The starting design is a 65-residue minibinder that lays a short strand and two helices against BA75_00955T0, a protein from Komagataella.

Target sequence, possibly one domain of the protein: MSKRSNDVEDPPLKRKKVEKSSSYTLYVKNINDKLKPHQLEQQLYYLFSVYGDVVAINCPPKMRGQAFISLSDSNDTIVARNKLQNRVIFGKKLIIEFAKNNSKKIEDSF

Starting binder: MIRRYRRRRDRGRENIELIRGFLDFRDEIIEELRRQGASEEEIEETRRFFEELLDAMIDKFVRQQ

Co-folded model of the target and the binder:
């Protein structure tokens, strides 16, 4: 069974609940796309499962070599990005960004 | 395409299955690299990367005990 006592660690240090939608989603680019889409998803799942519980993987068909990977804890996204950035997979370096800039909803700021 | 994953509740069984699937995936990827003509250096680097990943995965599972 999972432990619940860890929920003390939470996003709402609230005072800062940083408005930048600090993200549990990583935007991963430069993924070798020679594998079939299902294999790419499996590759990403195993790779990121080392760093946290993977909640979702989005591989948009029109964004080849790119994926969005959501973990259950935003601290895990930080560790994953630091450990995996520029790692060479299939001859191509992974480029990883925090997705708050790329998946942020349309704000009222227009 | 979005794939969603459930939080795991039966950790022991799921960890074993995850490791088995990872090892099968590793073998598939190494075979694919050879089929694509990857150099021995690329293959060895990839094996070493999978070894690091496996060690980290096992370490994580042990810490969750």
């Amino acid at each position: 069974m999972s432990k619940r006592s860890n929920d003390v660690e939470d996003p709402p240090l609230k005072r800062k609940k940083v408005e930048k939608s600090s993200s549990y989603t990583l935007y991963v680019k430069n993924i070798n796309d020679k594998l079939k889409p299902h294999q790419l998803e499996q590759q990403l799942y195993y790779l990121f499962s080392v760093y946290g519980d993977v909640v979702a993987i989005n591989c948009p068909p029109k964004m080849r070599g790119q994926a969005f990977i959501s973990l259950s804890d935003s601290n895990d996204t930080i560790v994953a990005r630091n450990k995996l950035q520029n790692r060479v997979i299939f001859g191509k370096k992974l480029i990883i960004e925090f997705a708050k800039n790329n998946s942020k909803k349309i704000e009222d700021s227009f | 395409m979005i794939r969603r994953y459930r939080r795991r509740r039966d950790r022991g069984r799921e960890n074993i299955e995850l490791i088995r699937g990872f090892l099968d995936f590793r073998d598939e990827i190494i075979e694919e690299l050879r089929r694509q003509g990857a150099s021995e250096e690329e293959i060895e680097e990839t094996r070493r990367f999978f070894e690091e990943l496996l060690d980290a995965m096992i370490d994580k599972f042990v810490r969750q005990q």

The binder's strand pairs with the target's through backbone hydrogen bonds, from Met1, Arg3 and Tyr5 to target Cys59, Ile57 and Val55 respectively. Its helices cover the target helix bearing Tyr45, Tyr46, Leu47 and Val50, and reach the loop holding Arg87, Ile89 and Phe90.

All structures and outcomes here are computed, and none has been checked by experiment. Each round makes substitutions in the binder and compares the result with the parent, the best design so far.

## Round 1

Q: What does I2L + Y5W + G21H + L53M do?

A: It scores below the parent, which stays. The variant cannot be placed reliably, so its contacts are unknown. In the parent, Tyr5 hydrogen-bonds to target Glu41 and lies against Tyr45 and the stretch from Val54 to Ile57. Tryptophan is larger and lacks the hydroxyl, but any of the four changes could be responsible.

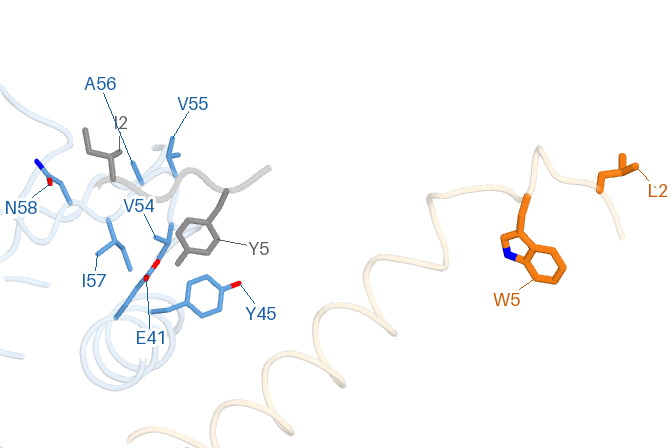
Y5W and I2L overlaid on the parent's pose near target Glu41, Tyr45 and Val54 to Asn58, with old side chains gray, new ones orange and target residues blue. Throughout, dashed lines are the polar contacts of just the one model drawn; the text follows the consensus of the predictions, so the two can differ.

## Round 2

Q: How does R8L + R11L fare?

A: The modelled interface deteriorates, and the parent is kept. Binder Arg8 forms a salt bridge with target Asp53, while Arg11 has no lasting partner. Removing positive charge near that aspartate may be the cost, though the new pose is too uncertain to tell.

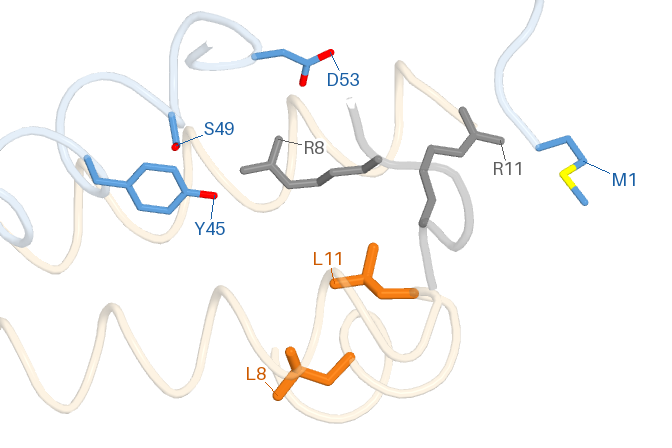
R8L and R11L overlaid on the parent's pose, with target Tyr45, Ser49 and Asp53.

## Round 3

Q: What follows from L53T alone?

A: The variant scores below the parent and is dropped. Leu53, on the binder's second helix, rests against target Leu47 and Val50. No dependable pose emerges with threonine, which is shorter, more polar and less suited to helices, and probably covers this hydrophobic patch poorly.

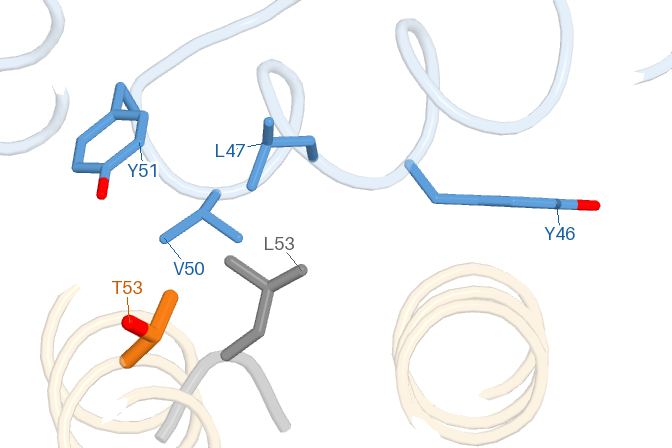
L53T beside target Tyr46, Leu47, Val50 and Tyr51.

## Round 4

Q: What comes of R3P + R8K + E28D + K60D?

A: The modelled interface deteriorates sharply, so the parent stands. The binding mode becomes uncertain, but there are two natural suspects. Proline lacks the amide hydrogen for pairing with target Ile57, and Asp60 brings negative charge to where Lys60 bonds to the backbone of target Ser49 and Gly52.

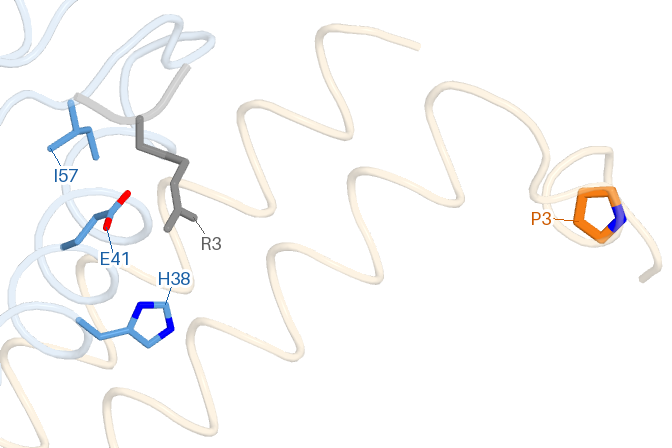
R3P overlaid on the parent's pose, with target His38, Glu41 and Ile57.

## Round 5

Q: What is the effect of F22T?

A: It scores about level with the parent and is not adopted. Phe22, on the binder's first helix, leans on target Tyr46, which threonine only grazes. Binder Leu33 also loses touch with target Phe90. Neither contact appears essential.

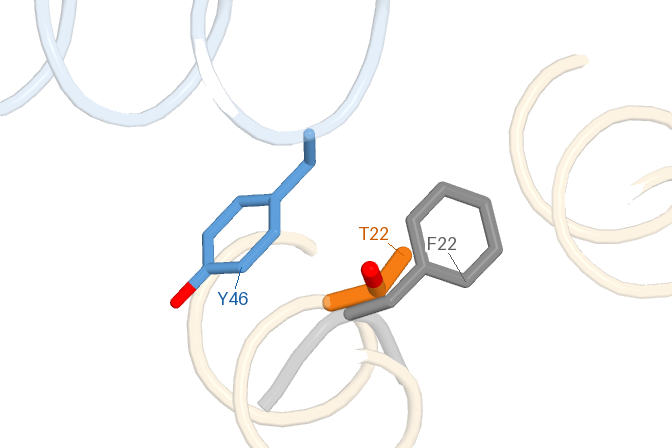
F22T beside target Tyr46.

## Round 6

Q: Where does M1L + Y5Q + F25Y + M57S land?

A: Far below the parent, with no trustworthy pose, and it is discarded. Gln5 removes the ring lying across the target's strand. Tyr25 adds a hydroxyl where Phe25 meets target Gln42, Gln43 and Tyr46, and Ser57 replaces a hydrophobic side chain near target Val50. Their effects cannot be separated.

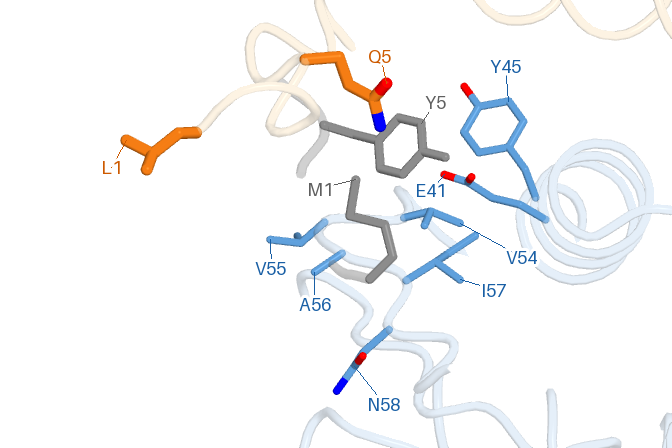
Y5Q and M1L overlaid on the parent's pose, with target Glu41, Tyr45 and Val54 to Asn58.

## Round 7

Q: Does M1Q change anything?

A: The modelled interface is essentially unchanged, and the parent remains. Gln1 makes the same backbone hydrogen bond to target Cys59 as Met1, which probably explains why the side chain matters little.

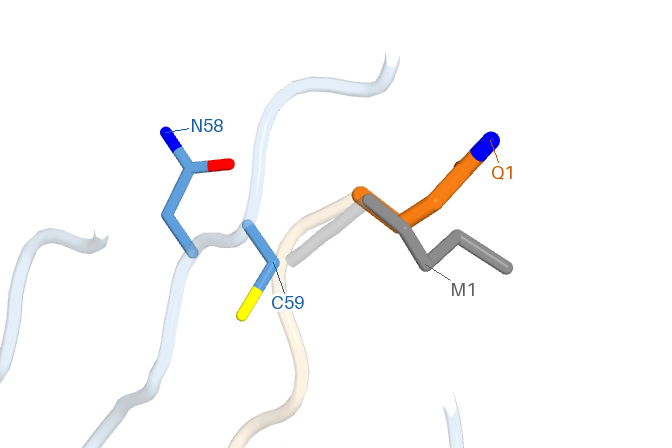
M1Q beside target Asn58 and Cys59.

## Round 8

Q: What about Q36A?

A: It roughly ties with the parent, which is retained. Binder Gln36 only brushes target Lys34, so alanine gives up little. Elsewhere, binder Glu32 gains a hydrogen bond to target Gln39, and Leu33 again leaves target Phe90.

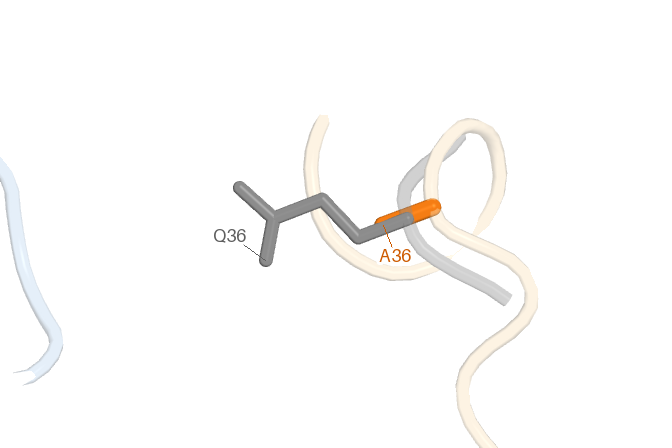
Q36A with the parent overlaid on the new pose and no target residue near enough to draw.

## Round 9

Q: How does L33E compare?

A: It scores much like the parent and is set aside. Glutamate abandons leucine's contact with target Phe90, and the hydrogen bonds from binder Glu28 to target Gln39 and from binder Lys60 to target Ser49 also lapse. Position 33 seems peripheral.

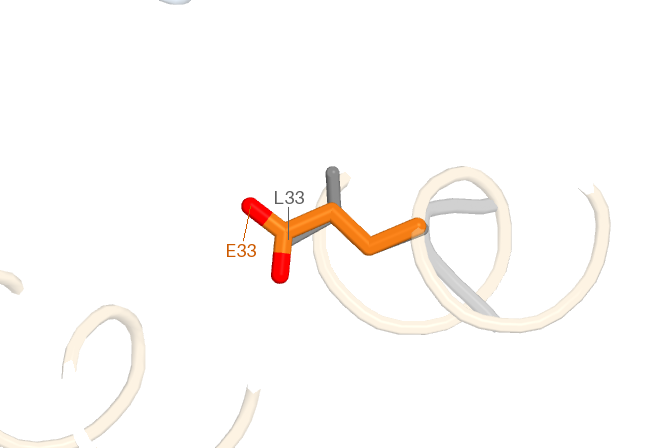
L33E with the parent overlaid on the new pose and no target residue near enough to draw.

## Round 10

Q: What happens with R3I + D24R?

A: The modelled interface improves, and this becomes the parent. Ile3 gives up the salt bridge to target Glu41 but still touches that residue and pairs with Ile57. Its branched side chain suits a strand, which may help. Position 24 stays clear of the target, yet cannot be ruled out as a contributor.

Binder Phe22 and Phe25 now reach target Val50 and Leu47 respectively. Binder Glu28 trades target Gln39 for Gln43, and Leu33 parts from target Phe90.

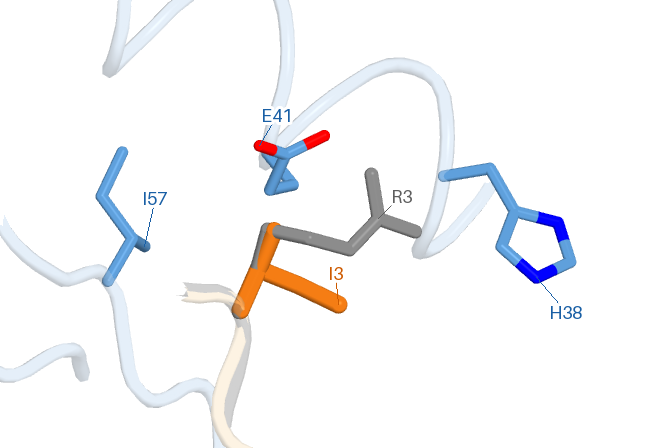
R3I beside target His38, Glu41 and Ile57.

## Round 11

Q: What does F49E + A56M bring?

A: It scores below the parent and goes no further. Binder Phe49 nestles against target Leu84, Arg87 and Ile89, whereas glutamate only skims Val88 and Ile89. Met56 gains contact with target Tyr51, but binder Phe25 loses target Leu47. A charge on this largely hydrophobic patch is the likelier culprit.

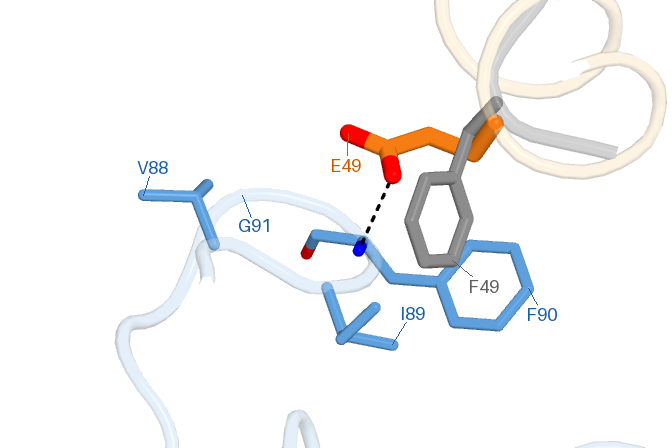
F49E with the parent overlaid on the new pose, beside target Val88, Ile89, Phe90 and Gly91.

## Round 12

Q: How does L18V + L53F turn out?

A: The modelled interface deteriorates greatly, leaving the parent in place and the variant's pose unresolved. Binder Leu18 sits against target Tyr45 and Tyr46, and Leu53 against Val50. Valine may fall short at the first site, or phenylalanine may crowd the second.

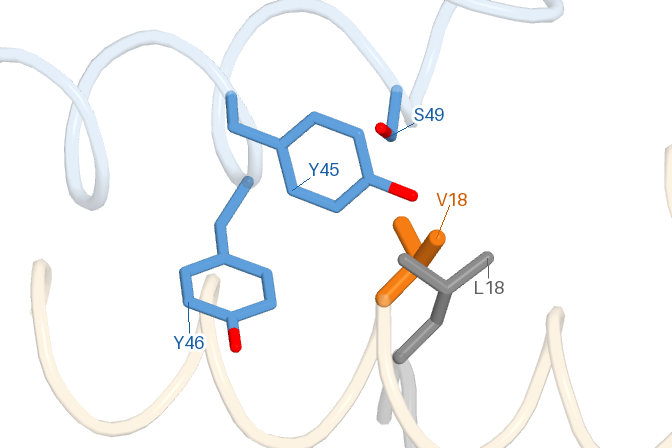
L18V overlaid on the parent's pose, with target Tyr45, Tyr46 and Ser49.

## Round 13

Q: And E28S + L53R?

A: This pair scores far below the parent and is rejected, with no credible pose to inspect. Ser28 shortens the side chain that bonds to target Gln43. Arg53 brings a long, charged group to target Val50, which seems the greater hazard given round 3.

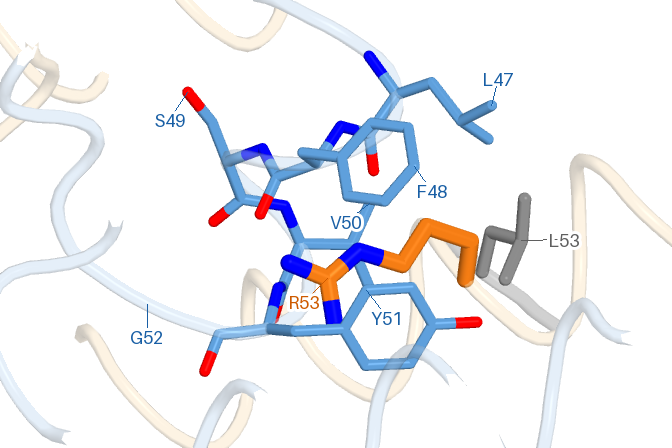
L53R overlaid on the parent's pose, with target Leu47 to Gly52.

## Round 14

Q: What does G21F do by itself?

A: The modelled interface deteriorates severely, so glycine stays. Binder Gly21 just grazes target Tyr46. The variant cannot be positioned with confidence, which suggests that the helices lie too close here to admit a ring.

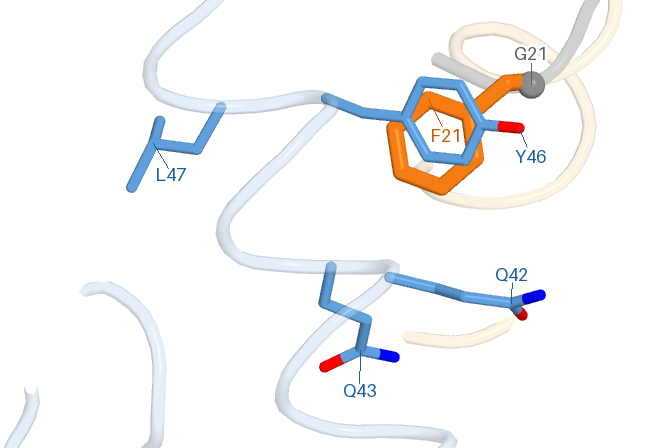
G21F overlaid on the parent's pose, with target Gln42, Gln43, Tyr46 and Leu47.

## Round 15

Q: What results from K60R?

A: It scores far above the parent and replaces it. Lys60 makes only glancing contact in the outgoing parent. Arg60 hydrogen-bonds to the backbone of target Ser49 and Val50, lies along Tyr51 and Gly52, and forms a salt bridge with Asp53. Its broad guanidinium group can serve several acceptors at once, which probably suits the exposed carbonyls at the end of this target helix.

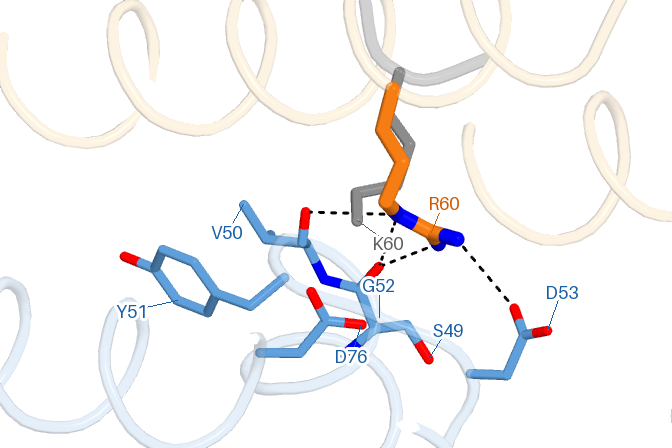
K60R beside target Ser49 to Asp53, and Asp76.

## Round 16

Q: How does M1Y + I2L + R4Y + F22L perform?

A: It scores on a par with the parent, which is kept. Tyr1 loses the backbone bond to target Cys59, while Tyr4 settles against Ala56. Leu2 and Leu22 preserve the contacts with target Asn58 and Val50. Among shifts elsewhere, binder Glu52 forms a salt bridge with target Arg87, and Phe25 slips off target Tyr46. Gains and losses may cancel.

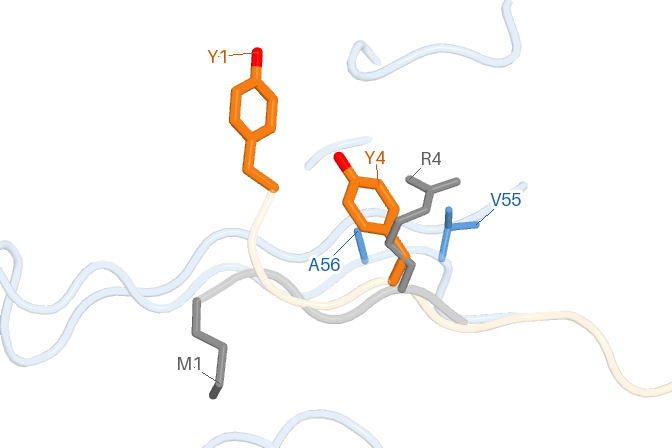
M1Y and R4Y with the parent overlaid on the new pose, beside target Val55 and Ala56.

## Round 17

Q: What is the outcome of Y5E + R7E + G21F + F22M?

A: The variant falls far below the parent and is dropped, its pose undetermined. G21F already had such an effect alone. In addition, Glu5 puts an acid near target Glu41, and Glu7 reverses the charge that forms a salt bridge with target Asp53 in this parent. Both might be repelled.

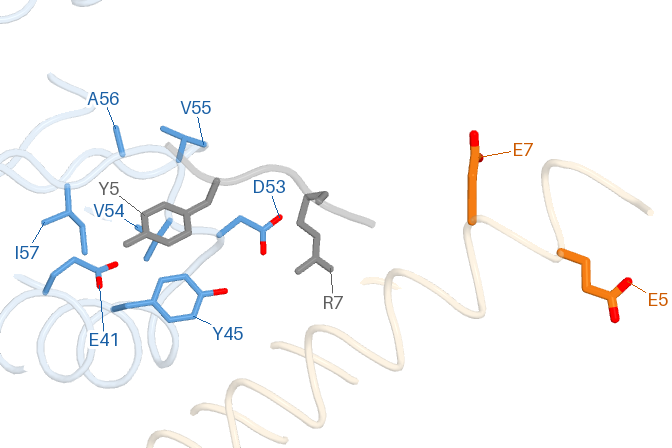
Y5E and R7E overlaid on the parent's pose, with target Glu41, Tyr45 and Asp53 to Ile57.

## Round 18

Q: What does R8P + L33Q + E41A + F49L yield?

A: The modelled interface improves, and all four substitutions carry forward. Binder positions 8, 33 and 41 make no persistent target contact before or after. Leu49 keeps phenylalanine's contact with target Ile89 but releases Arg87, which forms a salt bridge with binder Glu52. Binder Glu14 gains a hydrogen bond to target Tyr45. Proline may stiffen the loop after the strand, but no single change can be credited.

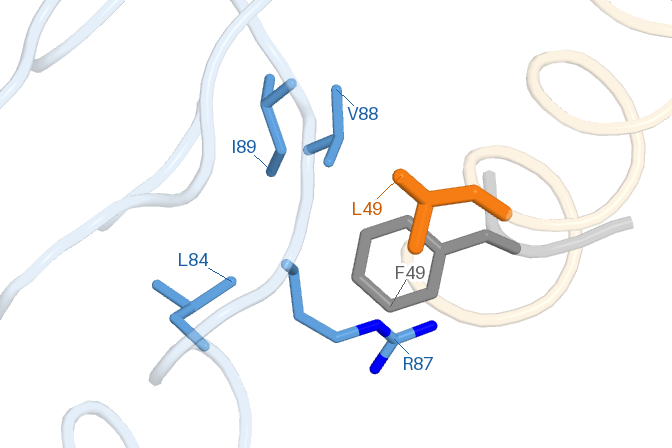
F49L beside target Leu84, Arg87, Val88 and Ile89.

## Round 19

Q: How does F25V + E28S + I29V + A56Q score?

A: Below the parent, which is retained. Binder Phe25 spans target Gln43, Tyr46, Leu47, Ile89 and Phe90, whereas valine reaches only Gln43 and Tyr46. Ser28 still bonds to target Gln43, Val29 still meets Phe90, and Gln56 stays marginal. The lost ring is the most plausible cause.

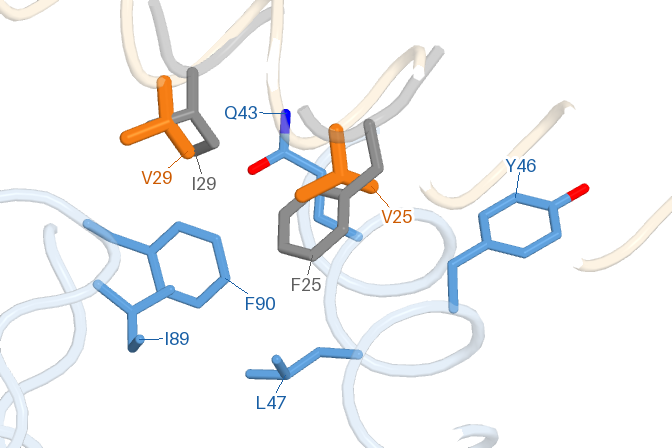
F25V and I29V beside target Gln43, Tyr46, Leu47, Ile89 and Phe90.

## What the target wants

The best design comes from round 18. It carries R3I + R8P + D24R + L33Q + E41A + F49L + K60R and scores far above the start, with a confidently predicted interface.

Final binder: MIIRYRRPRDRGRENIELIRGFLRFRDEIIEEQRRQGASEAEIEETRRLFEELLDAMIDRFVRQQ

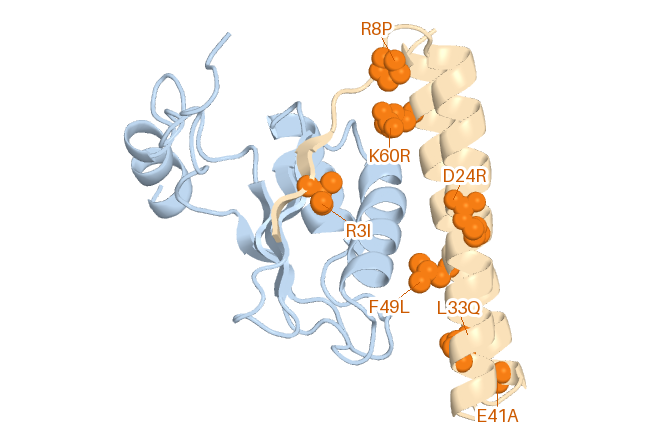
The whole final complex, with the target pale blue, the binder pale orange and side chains that differ from the start as orange spheres.

The predictions favor a binder strand paired with target Val55 to Cys59, with isoleucine fitting at position 3 and tyrosine at 5. Every replacement of Tyr5 scores lower, though always alongside other substitutions.

On the helices, they favor hydrophobic side chains of the right size: Leu18 against target Tyr45 and Tyr46, Phe25 bridging Tyr46, Leu47 and Phe90, leucine or phenylalanine at 49 by target Ile89, and Leu53 near target Val50. Glycine at 21 appears to leave room for target Tyr46. The clearest single gain is Arg60, which engages the end of the target helix and Asp53. Binder positions 1, 22, 33 and 36 are more tolerant.

The predictions argue against bulk at 21 and threonine at 53. Less certainly, they also argue against proline within the strand, a small residue at 25, charge at 49 or 53, and acids facing target Glu41 or Asp53.